Designing a minibinder against 4-hydroxybenzoyl-CoA thioesterase from Litorivivens

Target sequence: MSRVSIALPETFQYTTELPVLISQVNSGRHLGNDAVVSVLNEVRARFTRQQGLLENDPERGLMMVNADLAVVYQSEAHYGDILIASIAAVDFHRCGYDFVYRLTDKASGRGIAVAKTAHILLDQTTGKPLSEPAGYFDCLR

Starting binder: GLSDGPFRAYLVNKKGKIKRVSATATSPNSFTVSDLGDPNDDFESDEDDIPPEVLERLRRILESIPPNQPVLIAFRFFADDS

This is the structural model for those sequences.
């Protein structure tokens, strides 16, 4: 099972800028390790929305579920910094895919974090993994 | 999802010490973590409070990540309907 290995692709499919907000910093005046996860959630939401991925389809009984997450913390970010956040879909398989993420500081280029999340398509009724309906992940490819 | 039962999160510091942290599902496809502190914090391991099967899974994951870096690892246990 290699989805925890955080190999970065040569190119990312989507890149956006996210400021570090005051609500995201801890008493040490830097981006909290919990806030990094929230940044990943935001980047993923922007990417999947732009690509048109349907993450929840109750009429078909389909649901994407985040099965796991790994974040490697590299350097601190501070209030007012601008993060360059990049994401790509990788490791497609019968029931899902992974996202890999890179967060860097725009001003310095310093690595802030790298991450990987695994996503599995489930049958909402049985809770079991479901094979990709034809073309369902194509918007991410 | 349910409370914290099928879903676990762990923070690993630079020294390889492991502590469990709280995770809350915000949707099936996302979650937040809390109770983390600074990933560079020097804390002692709570490994005695970690089930052996979880600890083994964490070790396998950590073998694929460069050592001496702070890491957050979270995973969902899909319930075996047993």
């Amino acid at each position: 099972m290699s989805r925890v290995s955080i190999a970065l692709p040569e190119t990312f499919q989507y890149t956006t800028e996210l400021p570090v907000l005051i609500s995201q910093v801890n008493s040490g005046r830097h981006l909290g390790n919990d806030a990094v996860v929230s940044v990943l959630n935001e980047v993923r939401a922007r990417f999947t929305r732009q690509q048109g991925l349907l993450e929840n389809d109750p009429e078909r009984g389909l649901m994407m579920v985040n099965a796991d997450l790994a974040v490697v913390y590299q350097s601190e970010a501070h209030y007012g910094d601008i993060l360059i956040a990049s994401i790509a879909a990788v490791d497609f398989h019968r029931c899902g895919y992974d996202f890999v993420y890179r967060l860097t500081d725009k001003a310095s280029g310093r690595g802030i974090a790298v991450a990987k999340t695994a996503h599995i398509l489930l049958d909402q009724t049985t809770g079991k993994p479901l094979s990709e309906p034809a073309g369902y992940f194509d918007c991410l490819r | 999802g349910l409370s914290d039962g099928p879903f676990r999160a762990y923070l690993v510091n630079k020294k390889g010490k492991i502590k469990r942290v709280s995770a809350t599902a915000t949707s099936p496809n996302s979650f937040t973590v809390s109770d983390l502190g600074d990933p560079n914090d020097d804390f002692e391991s709570d490994e005695d409070d970690i089930p052996p099967e979880v600890l083994e899974r964490l070790r396998r994951i950590l073998e694929s990540i460069p050592p001496n870096q702070p890491v957050l690892i979270a995973f969902r246990f899909f319930a075996d309907d047993s």

All structures and binding outcomes here are computed predictions, not measurements.

Problem 1. Is the N29R, S30I, S64T variant predicted to bind worse than the starting binder?

Solution. No, they're comparable, so the starting binder remains the incumbent. Binder Arg29 forms a salt bridge with target Glu55 but loses asparagine's hydrogen bonds to target His119 and Asn66, possibly an even trade. Binder Ile30 stays peripheral, and position 64 shifts from target Ser5 to Val4.

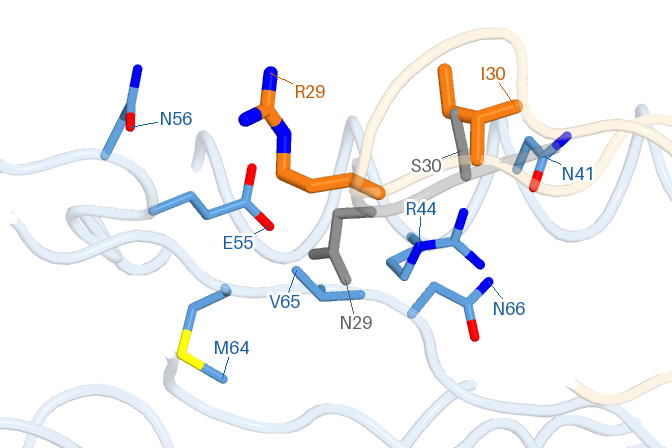
N29R and S30I, with old side chains gray, new ones orange, and target residues including Arg44, Glu55 and Asn66 blue. Each close-up shows one of several predicted models, with close polar atoms joined by dashes; the text counts only contacts that most of the models share.

Problem 2. Are F7W, L36V and P39V predicted to strengthen or weaken binding?

Solution. They are predicted to strengthen it, and this variant becomes the incumbent. Binder Trp7 lies against target Asn66, Ala67 and Asp68, whereas the smaller phenylalanine had no lasting contact. The valines keep their predecessors' contacts around target Asn33, Asp34 and Tyr73. No single mutation can take the credit.

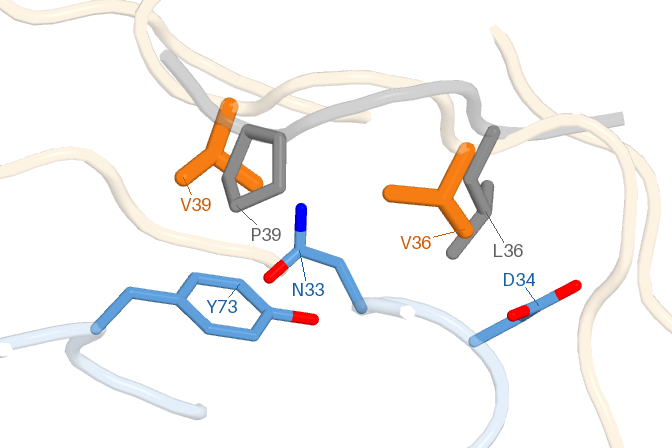
L36V and P39V with target Asn33, Asp34 and Tyr73.

Problem 3. What is the verdict on D35S, D38Y and L72V: a predicted help, a hindrance, or neither?

Solution. A large hindrance, so the incumbent stays. Binder Val72 keeps its backbone pairing with target Val71 but no longer reaches target Leu69, which may loosen the hydrophobic packing. Binder Tyr38 meets target His30 and binder Ser35 remains marginal, while its neighbour Val36 loses target Asn33 and Asp34.

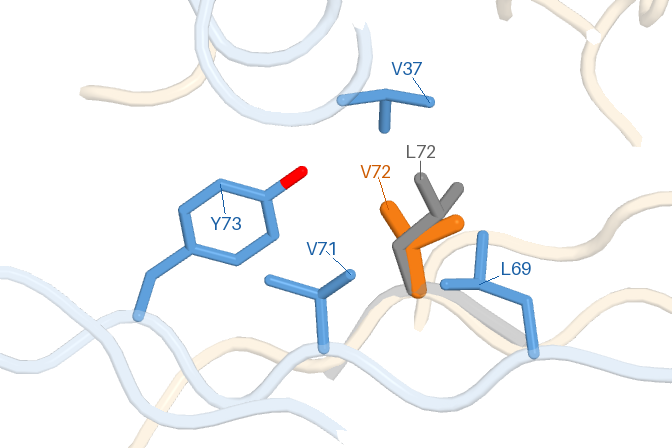
L72V with target Val37, Leu69, Val71 and Tyr73.

Problem 4. Is predicted binding preserved with L2R, G37A and L72A?

Solution. No, it is greatly reduced. Binder Arg2 gives up leucine's contacts with target Met63 and Leu122, and binder Ala72 falls short of target Leu69. Binder Ala37 keeps the backbone hydrogen bond to target Asn33. Lost nonpolar contact is a plausible cause.

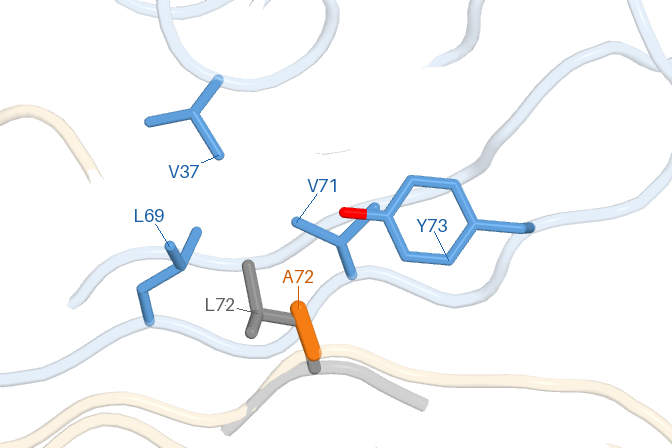
L72A with target Val37, Leu69, Val71 and Tyr73.

Problem 5. Suppose W7E and I61N are introduced. What happens to predicted binding?

Solution. It improves, and both mutations join the incumbent. Binder Glu7 abandons tryptophan's contacts, but binder Asn61 hydrogen-bonds to target Asp68, which isoleucine did not engage. An amide suits that carboxylate, and binder Phe31 now meets target Asn66, Ala67 and Asp68, perhaps standing in for the tryptophan.

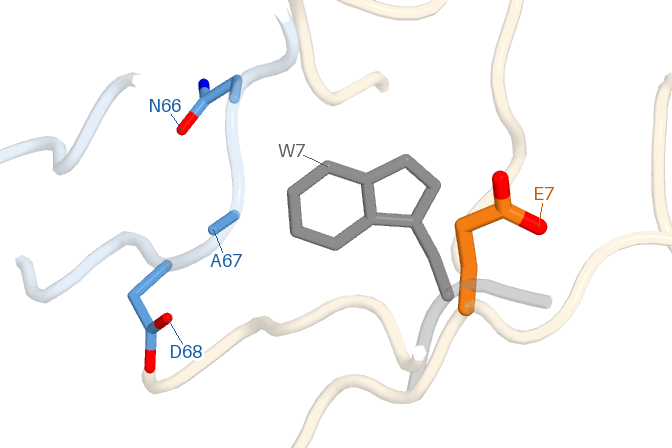
W7E with target Asn66, Ala67 and Asp68.

Problem 6. Is the N29Q, S30D variant predicted to bind worse than the incumbent?

Solution. Yes, worse. The longer binder Gln29 hydrogen-bonds to the backbone of target Glu55 and Met64 and loses target His119. Binder Asp30 adds a salt bridge with target Arg44, which serine only grazed, so a new charge pair does not guarantee a gain.

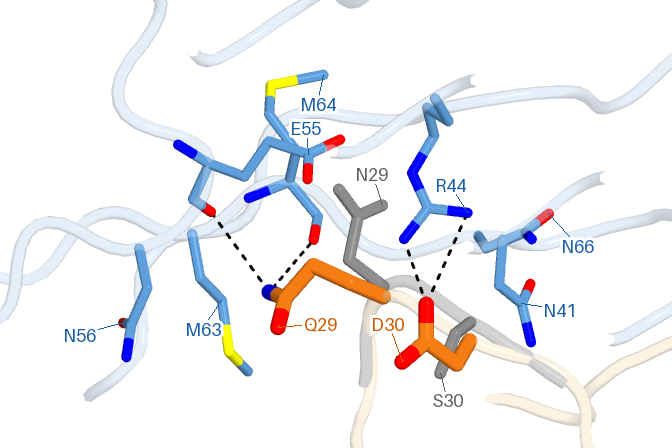
N29Q and S30D with target Asn41, Arg44, Glu55 and Met64.

Problem 7. Are N29Q and F31I expected to strengthen or weaken binding?

Solution. They are expected to weaken it. Binder Gln29 again loses target His119, and binder Ile31 lacks phenylalanine's contacts with target Ala67 and Leu69. A branched side chain may cover this strand less well than a flat ring. Binder Asn61 also loses its hydrogen bond to target Asp68.

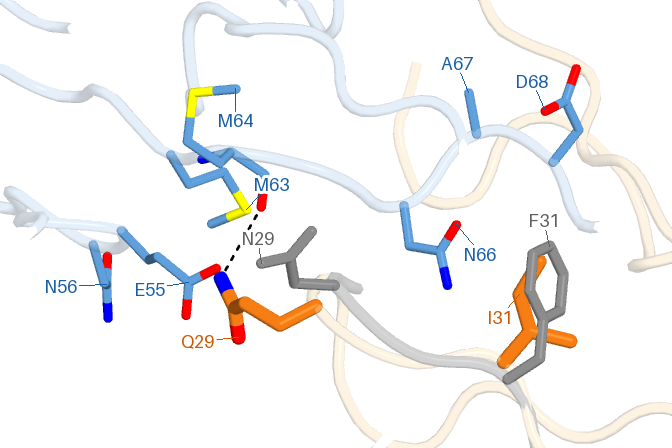
N29Q and F31I with target Glu55, Met64, Asn66, Ala67 and Asp68.

Problem 8. Are G37K, L72I and F75L a help, a hindrance, or neither for modelled binding?

Solution. A severe hindrance. Binder Lys37 loses the backbone hydrogen bond to target Asn33, perhaps because the loop accommodates a long residue poorly. Binder Ile72 still pairs with the backbone of target Val71 but stops packing against that residue, while binder Leu75 retains target Asp68.

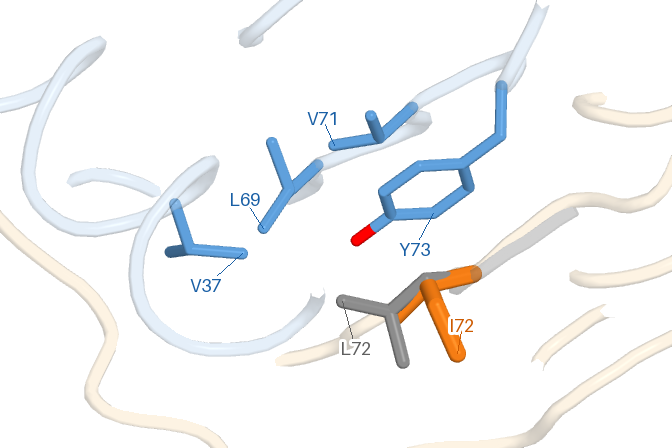
L72I with target Val37, Leu69, Val71 and Tyr73.

Problem 9. Is computed binding preserved with E7W, N29Q and S30D?

Solution. No, it is reduced. Binder Gln29 and Asp30 again lose target His119 and gain the salt bridge to target Arg44. Binder Trp7 returns to target Asn66, Ala67 and Asp68 as binder Phe31 withdraws from the latter two, suggesting that the rings compete.

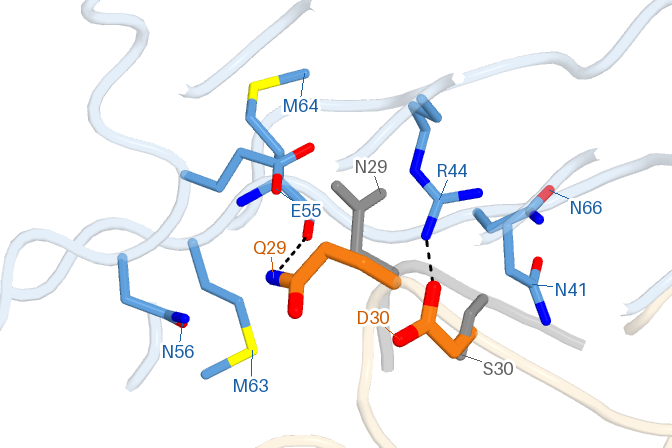
N29Q and S30D with target Asn41, Arg44, Glu55 and Asn66.

Problem 10. Suppose the binder receives P28L, N29S and D35K. What happens to predicted binding?

Solution. It weakens sharply. Binder Ser29 keeps only its backbone hydrogen bond to target Arg44, and seems too short to reach target Glu55 and His119. Binder Leu28 trades target Met63 for Val65, and binder Lys35 forms no salt bridge with nearby target Asp34.

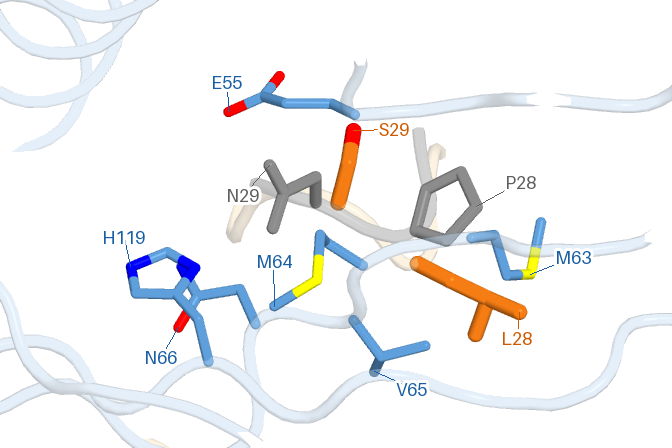
N29S and P28L with target Glu55, Met63, Val65 and His119.

Problem 11. Is the E7W, Q69R variant expected to bind worse than the incumbent?

Solution. Yes, worse. Binder Arg69 keeps target Val72 and adds Gln74. Binder Trp7, however, takes over target Asn66, Ala67 and Asp68 from binder Phe31, again hinting at competition for one surface.

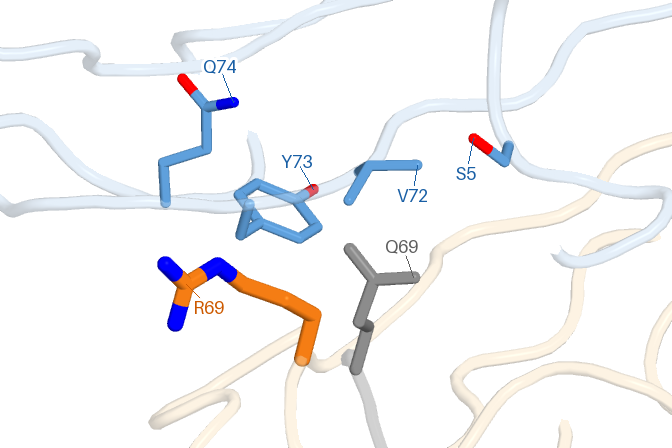
Q69R with target Val72, Tyr73 and Gln74.

Problem 12. Are L2V and N29Q predicted to strengthen or weaken binding?

Solution. Neither; predicted binding stays about the same, and the incumbent stands. Binder position 2 has no persistent contact either way. Binder Gln29 loses target His119 but bonds to the backbone of target Met64. Glutamine appears tolerable, so its earlier setbacks may depend on the accompanying mutations.

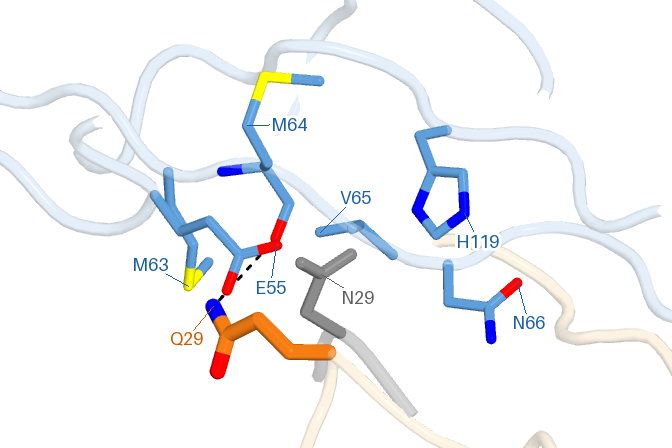
N29Q with target Glu55, Met64, Asn66 and His119.

Problem 13. What is the verdict on N29F, P66L and R76L: a predicted help, a hindrance, or neither?

Solution. A major hindrance. Binder Phe29 rests against target Glu55, Asn56 and Met63 but cannot make asparagine's side-chain hydrogen bonds. Binder Leu76 likewise loses arginine's bond to the backbone of target Asn66, and binder position 66 moves from target Ser5 to Met1. The lost polar contacts probably contribute.

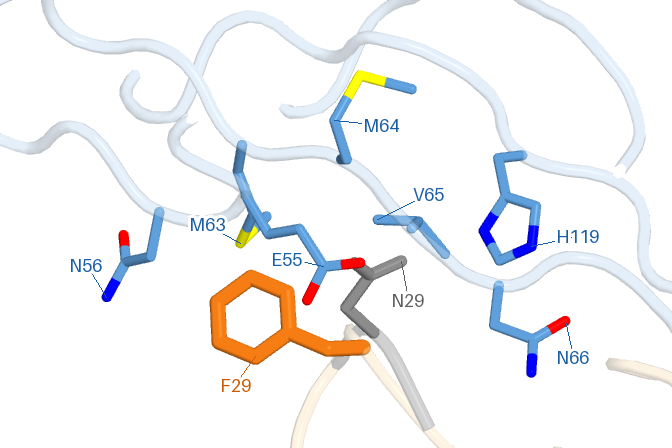
N29F with target Glu55, Asn56, Met63 and His119.

Problem 14. Is modelled binding preserved with F31I, V39P and I65V?

Solution. No, it falls steeply. Binder Ile31 loses target Ala67, Asp68 and Leu69, and binder Val65 loses target Val72, while binder Pro39 keeps valine's partners. Hydrogen bonds from binder Asn61 and Arg76 to target Asp68 and Asn66 also disappear. The result again suggests that the ring matters, without isolating it.

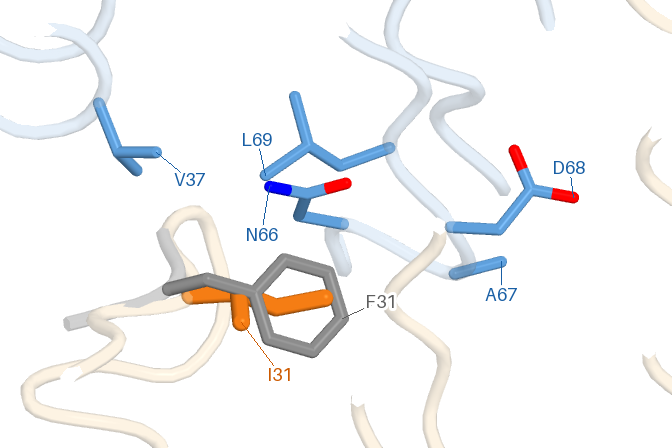
F31I with target Asn66, Ala67, Asp68 and Leu69.

Problem 15. Suppose S30D and I65V are introduced. What happens to predicted binding?

Solution. It changes little, and neither mutation is kept. Binder Asp30 gains the salt bridge with target Arg44, possibly offset by binder Asn29 losing its bonds to target Asn66 and His119. Binder Val65 holds target Val72 this time and pairs with the backbone of target Val4.

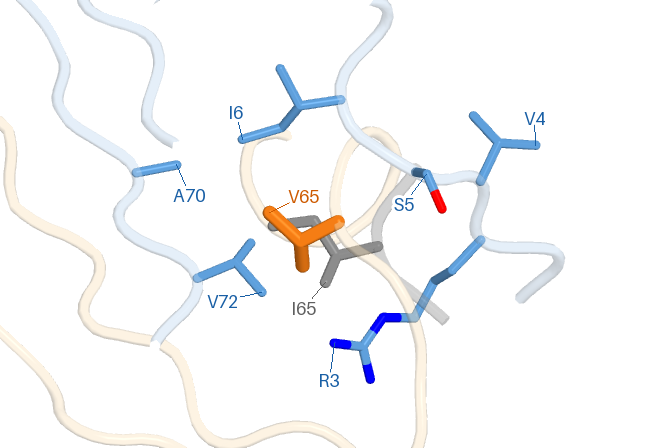
I65V with target Val4, Ser5, Ile6 and Val72.

Problem 16. Is the D38E, F75L variant predicted to bind worse than the incumbent?

Solution. No, they're comparable, and the incumbent stays. The longer binder Glu38 hydrogen-bonds to target His30 but approaches the negative target Glu76, effects that may cancel. Binder Leu75 only brushes target Asp68. Its tolerance here points to G37K or L72I as the trouble in trial 8.

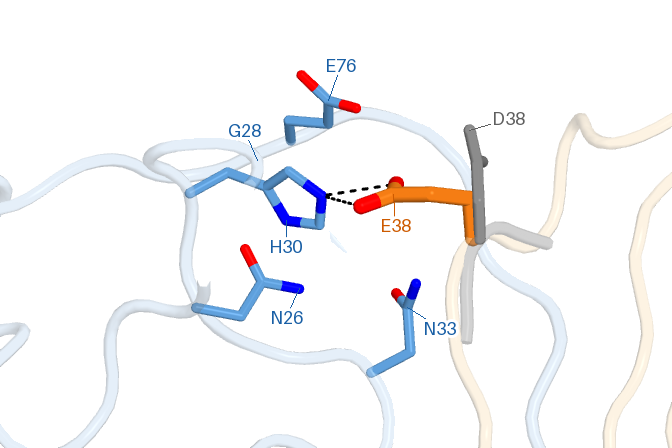
D38E with target His30, Asn33 and Glu76.

Problem 17. Are Q69V, A79I and D81E expected to strengthen or weaken binding?

Solution. They are expected to weaken it. Binder Val69 still touches target Val72, and binder positions 79 and 81 have no lasting contact before or after, so the local contacts offer no explanation. Elsewhere, binder Asn61 loses its hydrogen bond to target Asp68.

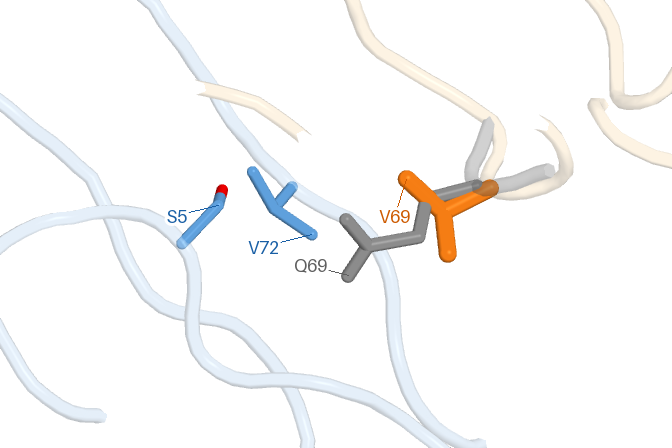
Q69V with target Ser5 and Val72.

The best design comes from trial 5. It carries F7E, L36V, P39V and I61N relative to the starting binder and is predicted to bind far better.

Final binder: GLSDGPERAYLVNKKGKIKRVSATATSPNSFTVSDVGDVNDDFESDEDDIPPEVLERLRRNLESIPPNQPVLIAFRFFADDS

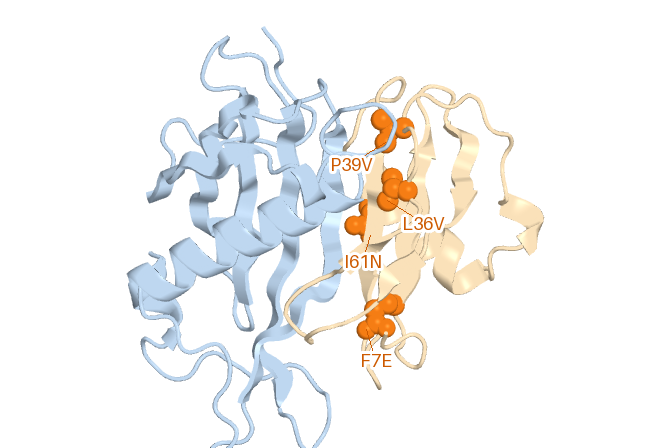
The final complex, with the target pale blue, the binder pale orange, and side chains that differ from the start as orange spheres.

The predictions favor a binder that pairs its backbone with the target strand from Asn66 to Tyr73, using binder Pro28, Pro70, Leu72, Ala74 and Arg76. Around this pairing they favor leucine at binder position 72, an aromatic ring at 31, and nonpolar residues at 33, 36, 39 and 78. The favored polar contacts join binder Arg57 and Asn61 to target Asp68, binder Arg76 to target Asn66, and the backbone of binder Gly37 to target Asn33. Binder position 29 appears to need a polar side chain that reaches target Glu55: asparagine serves, and glutamine or arginine can be tolerated.

The predictions argue against replacing binder Leu72, even with isoleucine, and against isoleucine at 31, serine or phenylalanine at 29, lysine at 37, and restoring tryptophan at 7 once Asn61 is present. Each of these cautions is an inference from mutations made in combination.